# Fitting a helical minibinder to a monoamine oxidase

A surface built from strands and loops poses an awkward chemical problem. Strands point side chains in alternating directions and can leave backbone groups exposed, so a binder has to cover nonpolar patches while accommodating the polar and charged groups between them. This site, on a monoamine oxidase from Paracoccaceae, presented such a mixture to a 63-residue minibinder with two helices.

Target sequence (possibly one domain of the enzyme): MSLFYEDVQTGASYTTPVHRITETDIADFCRLTRDHHPLHTDAAYARGAGFPGLIAHGLYGLALMEGLKTELHLYDESSIASLGWDKVRFRTPLLANDIVHVEMDFVAKRESRGRGVVTEAVRLMRGADVVMDAEHVSLIRIRG

Starting binder: ETLEERAERQLAKPASYLQKKLAAIEKNPDKKLRKKQKKMVRKAMAENRKLGKEILKEIRAKQ

Computed backbone of the complex, before any changes:
Amino acid sequence: MSLFYEDVQTGASYTTPVHRITETDIADFCRLTRDHHPLHTDAAYARGAGFPGLIAHGLYGLALMEGLKTELHLYDESSIASLGWDKVRFRTPLLANDIVHVEMDFVAKRESRGRGVVTEAVRLMRGADVVMDAEHVSLIRIRG
Amino acid sequence: ETLEERAERQLAKPASYLQKKLAAIEKNPDKKLRKKQKKMVRKAMAENRKLGKEILKEIRAKQ
Repeated sequence: MSLFYEDVQTGASYTTPVHRITETDIADFCRLTRDHHPLHTDAAYARGAGFPGLIAHGLYGLALMEGLKTELHLYDESSIASLGWDKVRFRTPLLANDIVHVEMDFVAKRESRGRGVVTEAVRLMRGADVVMDAEHVSLIRIRG
Repeated sequence: ETLEERAERQLAKPASYLQKKLAAIEKNPDKKLRKKQKKMVRKAMAENRKLGKEILKEIRAKQ
């Protein structure tokens, strides 16, 4: 089912299934973004820097939050655009082989020029621990 | 801690978290929203059992 503006309820909460972050995913993100910092490519370097092992880019976590969120299919017929991400905070390191999922809440909505502007609080979870969080702003259709 | 043990630990915590989420949903006065949200949480729990088995199988195969 697709949520149009009228269907969005402030305070509603959504949860994705789990996903395992692999070393291959991290390497692919290095290749795509050209960010080959040794924290993301060299586990010994990461351990020497005080991390438990190879770490993912914080921005990979942000991209993954959007990707896993789209698998909820909340806006399949109503989505117009992403208007941006705000207040992105990296709380703890995201590690190779972490098993994560996404929590998302609708925190506000407003009409603007015949469209719906929806603010989402989004968190990347490792079990009950918050790895990172942000606000995402979706532009969606009004059903009418 | 082995990779398998870490995965088992991390897979167990979402189940506990989702159970707490079901209890919190019951406090919402909107009956229709509660029903939708509970259905989504239960679906996530079922998918996590399936995905967890696949994740552990993949880890064990790499040994």

All structures and outcomes here came from model predictions, and none was measured in an experiment.

At the start, the binder's first helix ran from the target's L95 and D98, past I99 and G127, to E103. Its second helix stretched from the target's Q9, past Y14 and V18, to R20. Each step edited the parent, the highest-ranking design at that point, and was compared with it.

## Step 1: L51M

L51M came out behind in the prediction. In the second helix, L51 had rested against the target's V18, whereas methionine only grazed V18 and P17. Binder Q37 gained a hydrogen bond to the backbone of target G11, and binder I55 reached target I99, but these did not compensate. Branched leucine probably suited this patch better than a flexible chain.

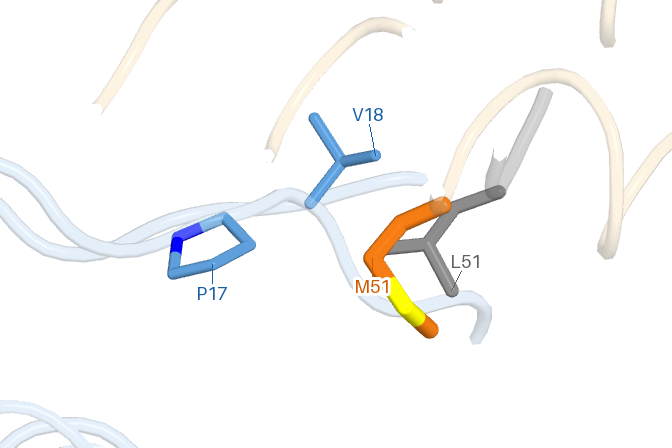
L51M beside target P17 and V18, with the old side chain gray, the new one orange and the target's residues blue. Only one of the repeated predictions is pictured each time, with dashes for its possible hydrogen bonds; the discussion ignores those that don't recur across predictions.

## Step 2: Q10N

Q10N ranked lower. In the first helix, Q10 had hydrogen-bonded to target D98 and the backbone of I99 while lying against I99 and R126. Asparagine carries the same amide on an arm one carbon shorter, which may have put those partners out of reach. The variant could not be placed reliably, so its contacts were unknown.

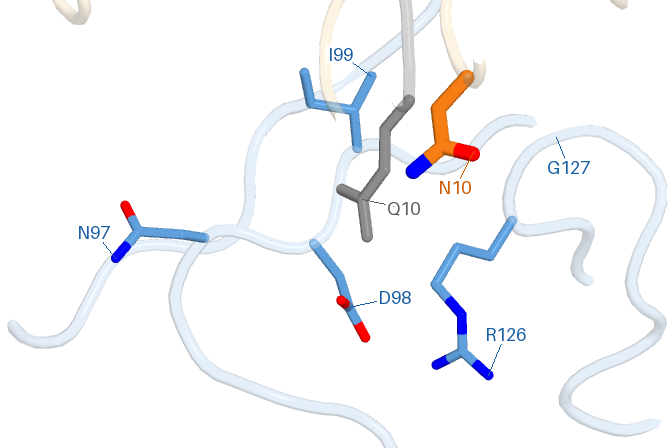
Q10N with target N97, D98, I99, R126 and G127.

## Step 3: Q37K

Q37K gave a poorer predicted binder. Q37, in the second helix, had only brushed the target's G11, A12 and S13. Lysine added charge and removed the ability to accept a hydrogen bond, but with no dependable pose for the variant, the contacts did not explain the loss.

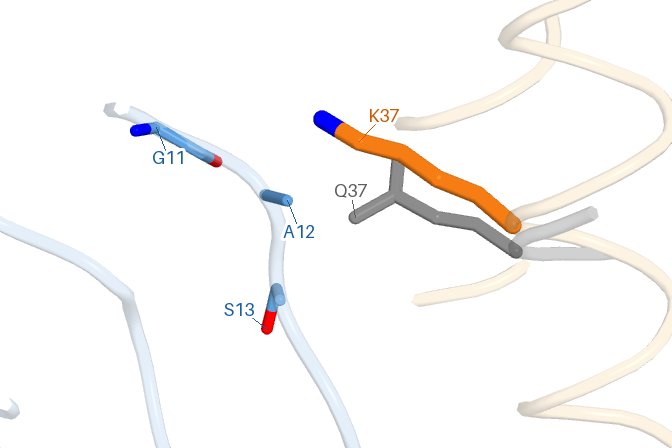
Q37K near target G11, A12 and S13, with the variant laid onto the earlier design's pose.

## Step 4: L3F

L3F was predicted to be severely damaging. L3, near the start of the first helix, had leaned on the target's N97. A rigid aromatic ring may have been too bulky there, although the variant's placement was too uncertain to show a clash.

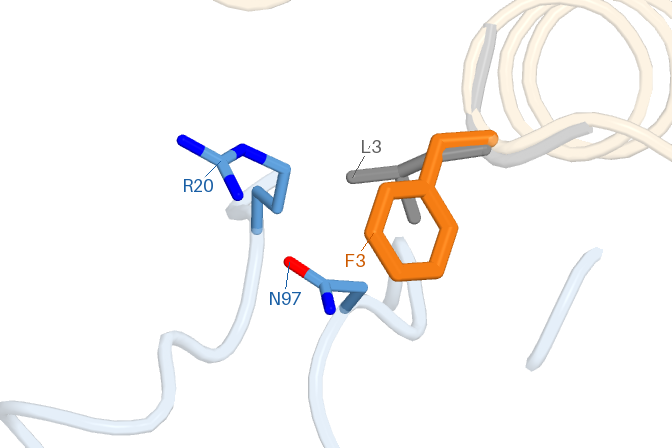
L3F with target R20 and N97.

## Step 5: L3M/R9K

This pair underperformed in silico. M3 kept leucine's contact with target N97, and neither arginine nor lysine at binder position 9 engaged the target consistently. Elsewhere, binder R6 lost touch with N97, and binder Y17 with target M125 and A128. The first helix seemed less well seated, but neither edit could be blamed individually.

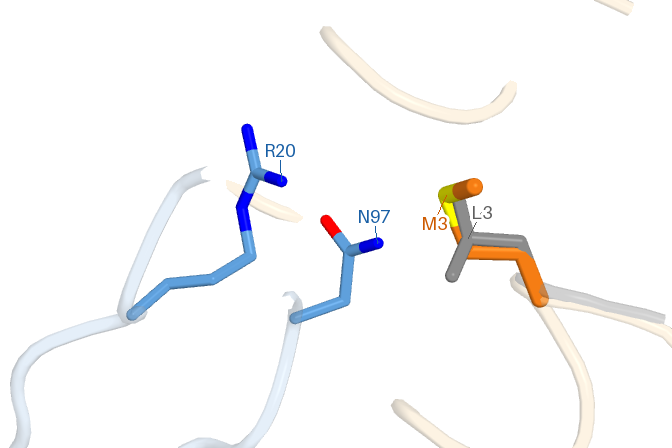
L3M, one edit of the pair, with target R20 and N97.

## Step 6: L11I/L33I

L11I/L33I fell far behind in the prediction. L11 in the first helix had covered target I99, and L33 in the second had met target Q9 and A12. Isoleucine branches closer to the backbone, changing the side chain's shape and suiting a helix less well. That could have mattered at either position, and no trustworthy pose emerged to clarify it.

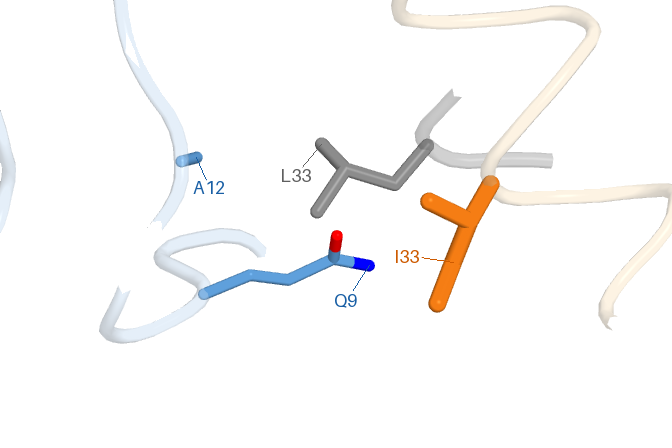
L33I, one edit of the pair, with target Q9 and A12.

## Step 7: R42K/L51M

The prediction ranked R42K/L51M lower. Position 42, in the second helix, had no persistent hold on the target with either residue. M51 again just skimmed target P17 and V18, while binder I55 gained target I99 and binder Y17 lost target A128. Since L51M had ranked lower alone, it was the likelier cause.

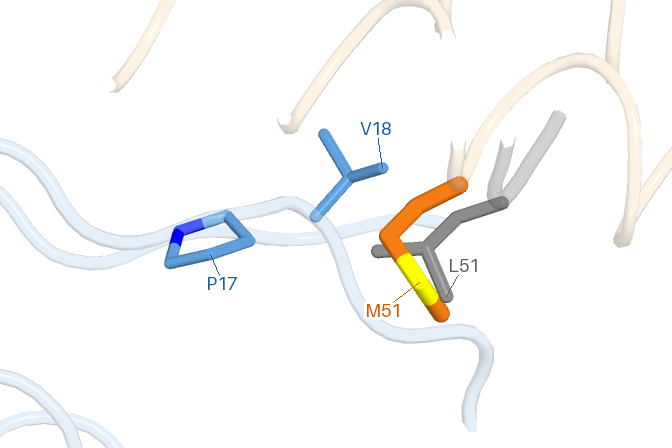
L51M, one edit of the pair, with target P17 and V18.

## Step 8: L51Y

L51Y was a poorer predicted binder too. It replaced leucine's compact contact with target V18 by a large ring bearing a hydroxyl. The resulting pose was uncertain, but together with methionine, tyrosine suggested that this spot preferred leucine's particular shape.

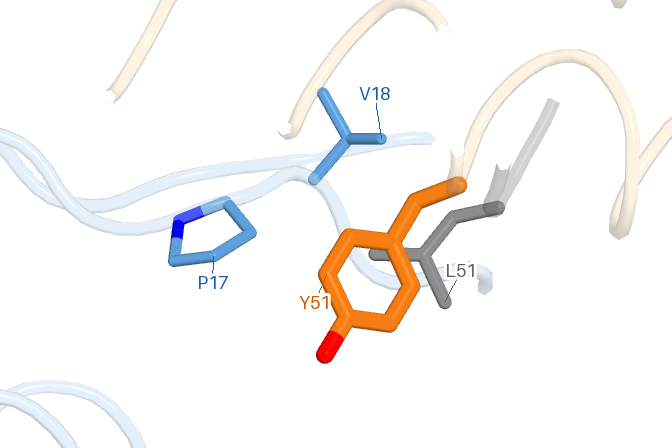
L51Y with target P17 and V18.

## Step 9: L3I

L3I was predicted to be tolerated, ranking about level with the parent. Isoleucine preserved the contact with target N97, although binder R6 lost its salt bridge to target D98 and binder P14 slipped off target V18. A side chain of leucine's size apparently sufficed here. With no clear gain, the parent stayed.

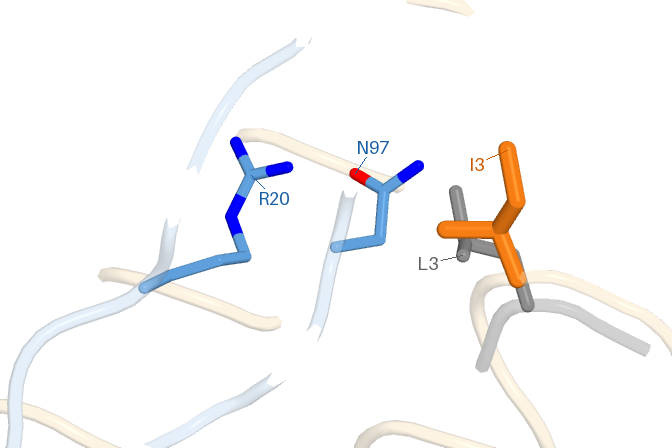
L3I with target R20 and N97.

## Step 10: I55L

I55L came out ahead in the prediction. Late in the second helix, I55 had lain against target R20, while L55 met target N97. Binder L3 and R6 gave up their contacts with N97, and R6 lost its hydrogen bond to the backbone of target A96 and moved near the similarly charged target R126.

In exchange, binder R9 formed a salt bridge with target D129, and binder L33 reached target Y14. Moving the branch one carbon outward may have let the whole binder settle differently. I55L was carried forward.

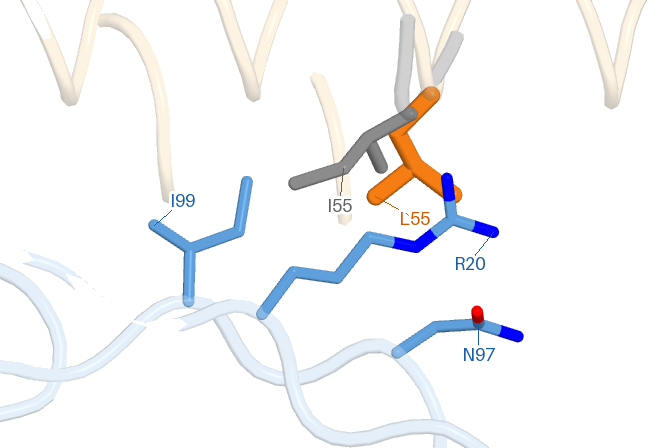
I55L with target R20, N97 and I99, with the old binder laid onto the new pose.

## Step 11: Q10N

On the new parent, Q10N ranked far lower. Q10 had hydrogen-bonded to the backbone of target I99 and rested against R126, whereas N10 made only a glancing contact with D98. The salt bridges from binder R6 and R9 to target D98 and D129 also disappeared.

R6 left the vicinity of target R126, and binder Y17 and L51 gained target H101 and H19, respectively, without making up the deficit. Both tests of asparagine pointed to a need for glutamine's reach.

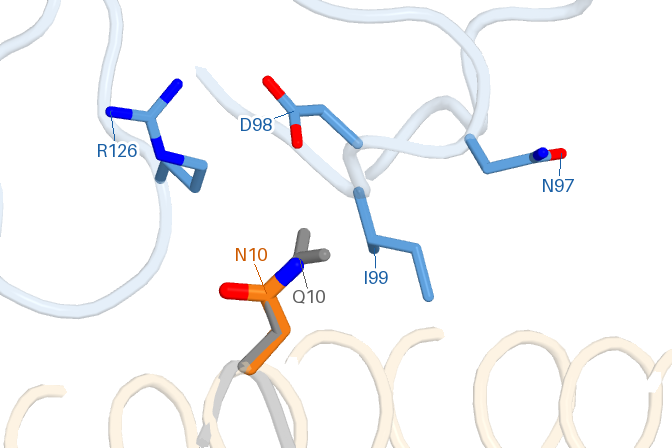
Q10N with target N97, D98, I99 and R126.

## Step 12: N48V

N48V underperformed in silico. Both residues at this second-helix position sat against target V18, so the contacts offered no explanation. Valine's weak preference for helices, or the loss of a polar amide, might have contributed.

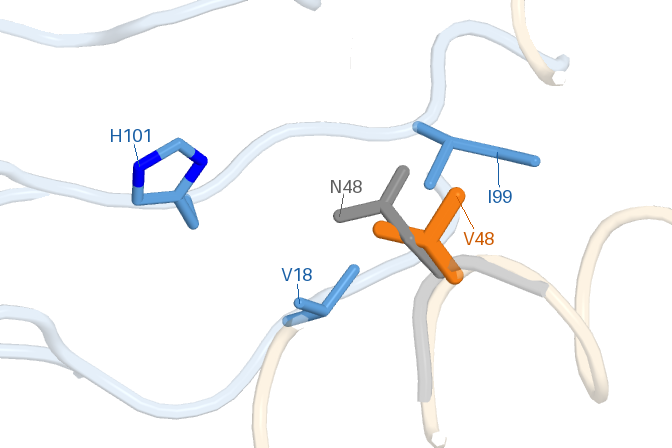
N48V with target V18, I99 and H101.

## Step 13: K36I

K36I was predicted to be advantageous. K36, in the second helix, had scarcely reached the target's M1 and L74. Isoleucine settled against M1, and binder L51 gained contacts with target H19 and R20. A nonpolar side chain plausibly made a better neighbor for methionine than charged lysine had. This design became the parent.

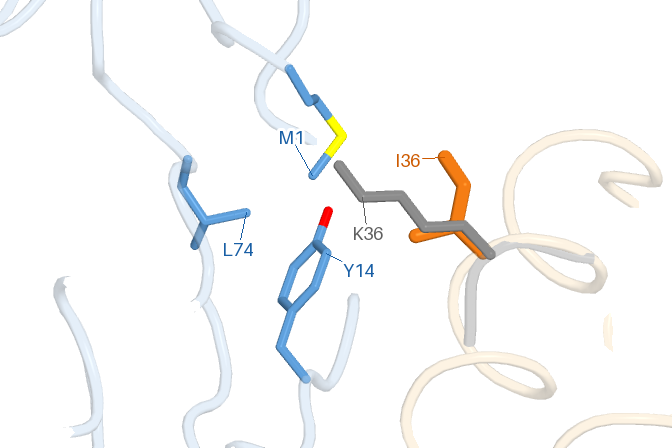
K36I with target M1, Y14 and L74.

## Step 14: L3M/P14L

L3M/P14L outperformed the parent in silico. L3 had by now no regular target partner, and M3 merely brushed target N97. In the middle of the first helix, P14 had touched target G127, while L14 spanned both G127 and V18. Binder Q10 gained a hydrogen bond and close contact with target D98, and binder L11 met target I99. In the second helix, M40, N48 and L51 lost their respective contacts with target T15, V18 and I99.

Leucine offered more nonpolar surface than proline and restored a backbone NH for helical hydrogen bonding. That made P14L an appealing explanation, but it was never tested alone. Both edits were kept.

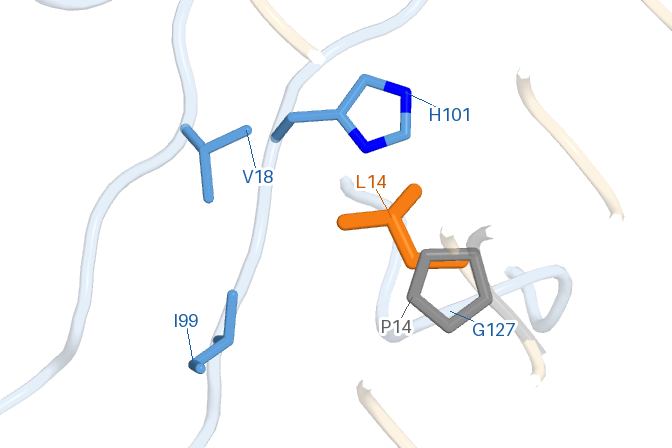
P14L, one edit of the pair, with target V18, I99, H101 and G127.

## Step 15: L33S/L51M

The prediction put L33S/L51M far behind. L33 had covered target A12 and Y14, but small, polar serine hardly reached Y14. M51 retained leucine's contacts with target V18 and H19, while binder K21 lost its packing against target E103. Uncovering A12 and Y14 probably hurt, though L51M had been unfavorable before and the two effects could not be separated.

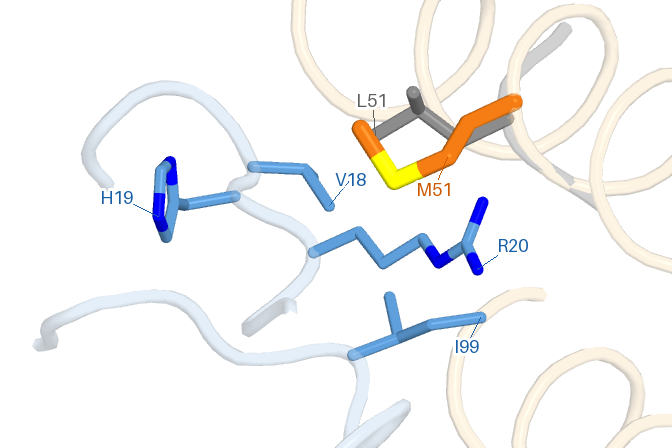
L51M, one edit of the pair, with target V18, H19, R20 and I99.

## Step 16: I36V

I36V ranked about the same as the parent. Valine, one carbon smaller, still lay against target M1, suggesting that either branched nonpolar residue could serve this contact. The parent kept its isoleucine.

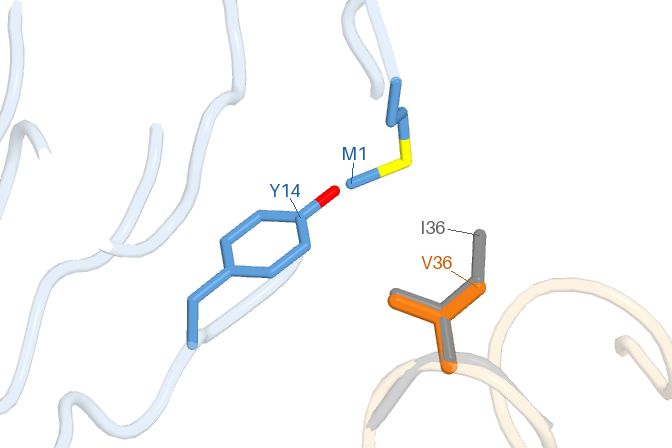
I36V with target M1 and Y14.

## Step 17: R6K

R6K came out behind in the prediction. In the first helix, R6 had lain along target L95 and formed a salt bridge with D98, despite the nearby positive charge of R126. Lysine lost the bridge and only grazed L95. Binder Y17 gained target G127, and binder E47 lost contact with target V18. Positive charge alone seemed insufficient, perhaps because arginine's longer, broader tip could reach both partners.

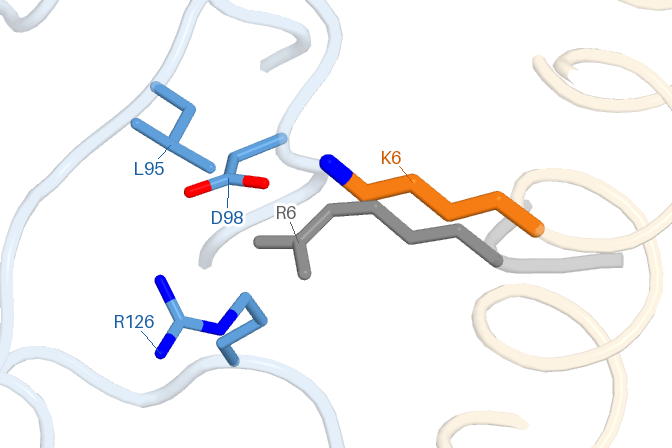
R6K with target L95, D98 and R126.

## The final design

The best design overall came from step 14 and carried L3M/P14L/K36I/I55L. It ranked far higher than the start, and its interface was predicted with confidence.

Final binder: ETMEERAERQLAKLASYLQKKLAAIEKNPDKKLRKIQKKMVRKAMAENRKLGKELLKEIRAKQ

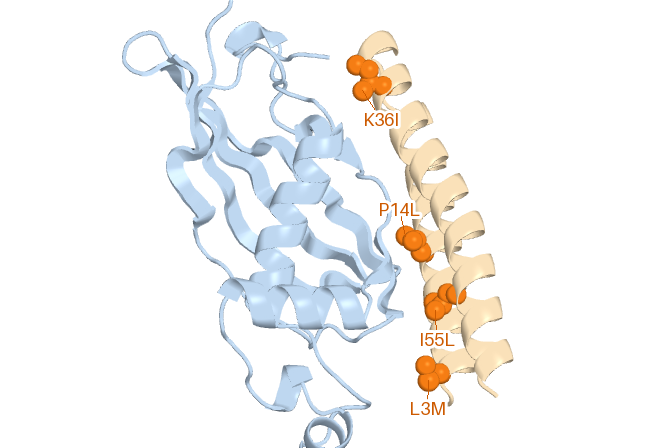
The final complex, with the target pale blue, the binder pale orange and side chains that differ from the start shown as orange spheres.

## What this target wants from a binder

Along the first helix, the predictions favored long polar side chains near the target's D98: arginine at binder position 6 for the salt bridge, and glutamine at 10 to reach both D98 and the I99 backbone. Beside them, binder L11 covered target I99, and L14, introduced as part of a pair, covered V18 and G127.

Along the second helix, the predictions favored aliphatic side chains of the appropriate shape. Isoleucine or valine at binder position 36 suited target M1. Leucine suited position 51, against target V18 and H19, and position 55, against R20, N97 and I99. Binder L33 covered target A12 and Y14, and both pairs of edits that replaced it ranked far lower.

Other modelled contacts were never tested by an edit. Binder Y17 and K21 engaged target E103, binder K13 and E58 formed salt bridges with target D129 and R20, binder M40 lay against target Y14 and L72, and binder E47 met target P17 and V18.

The predictions argued against shortening Q10, putting lysine at 6, 36 or 37, aromatic rings at 3 or 51, methionine at 51 and valine at 48. Even conservative swaps shifted the ranking in both directions, so the preferred side chain was usually one whose length and branching fitted the site as well as its chemistry did.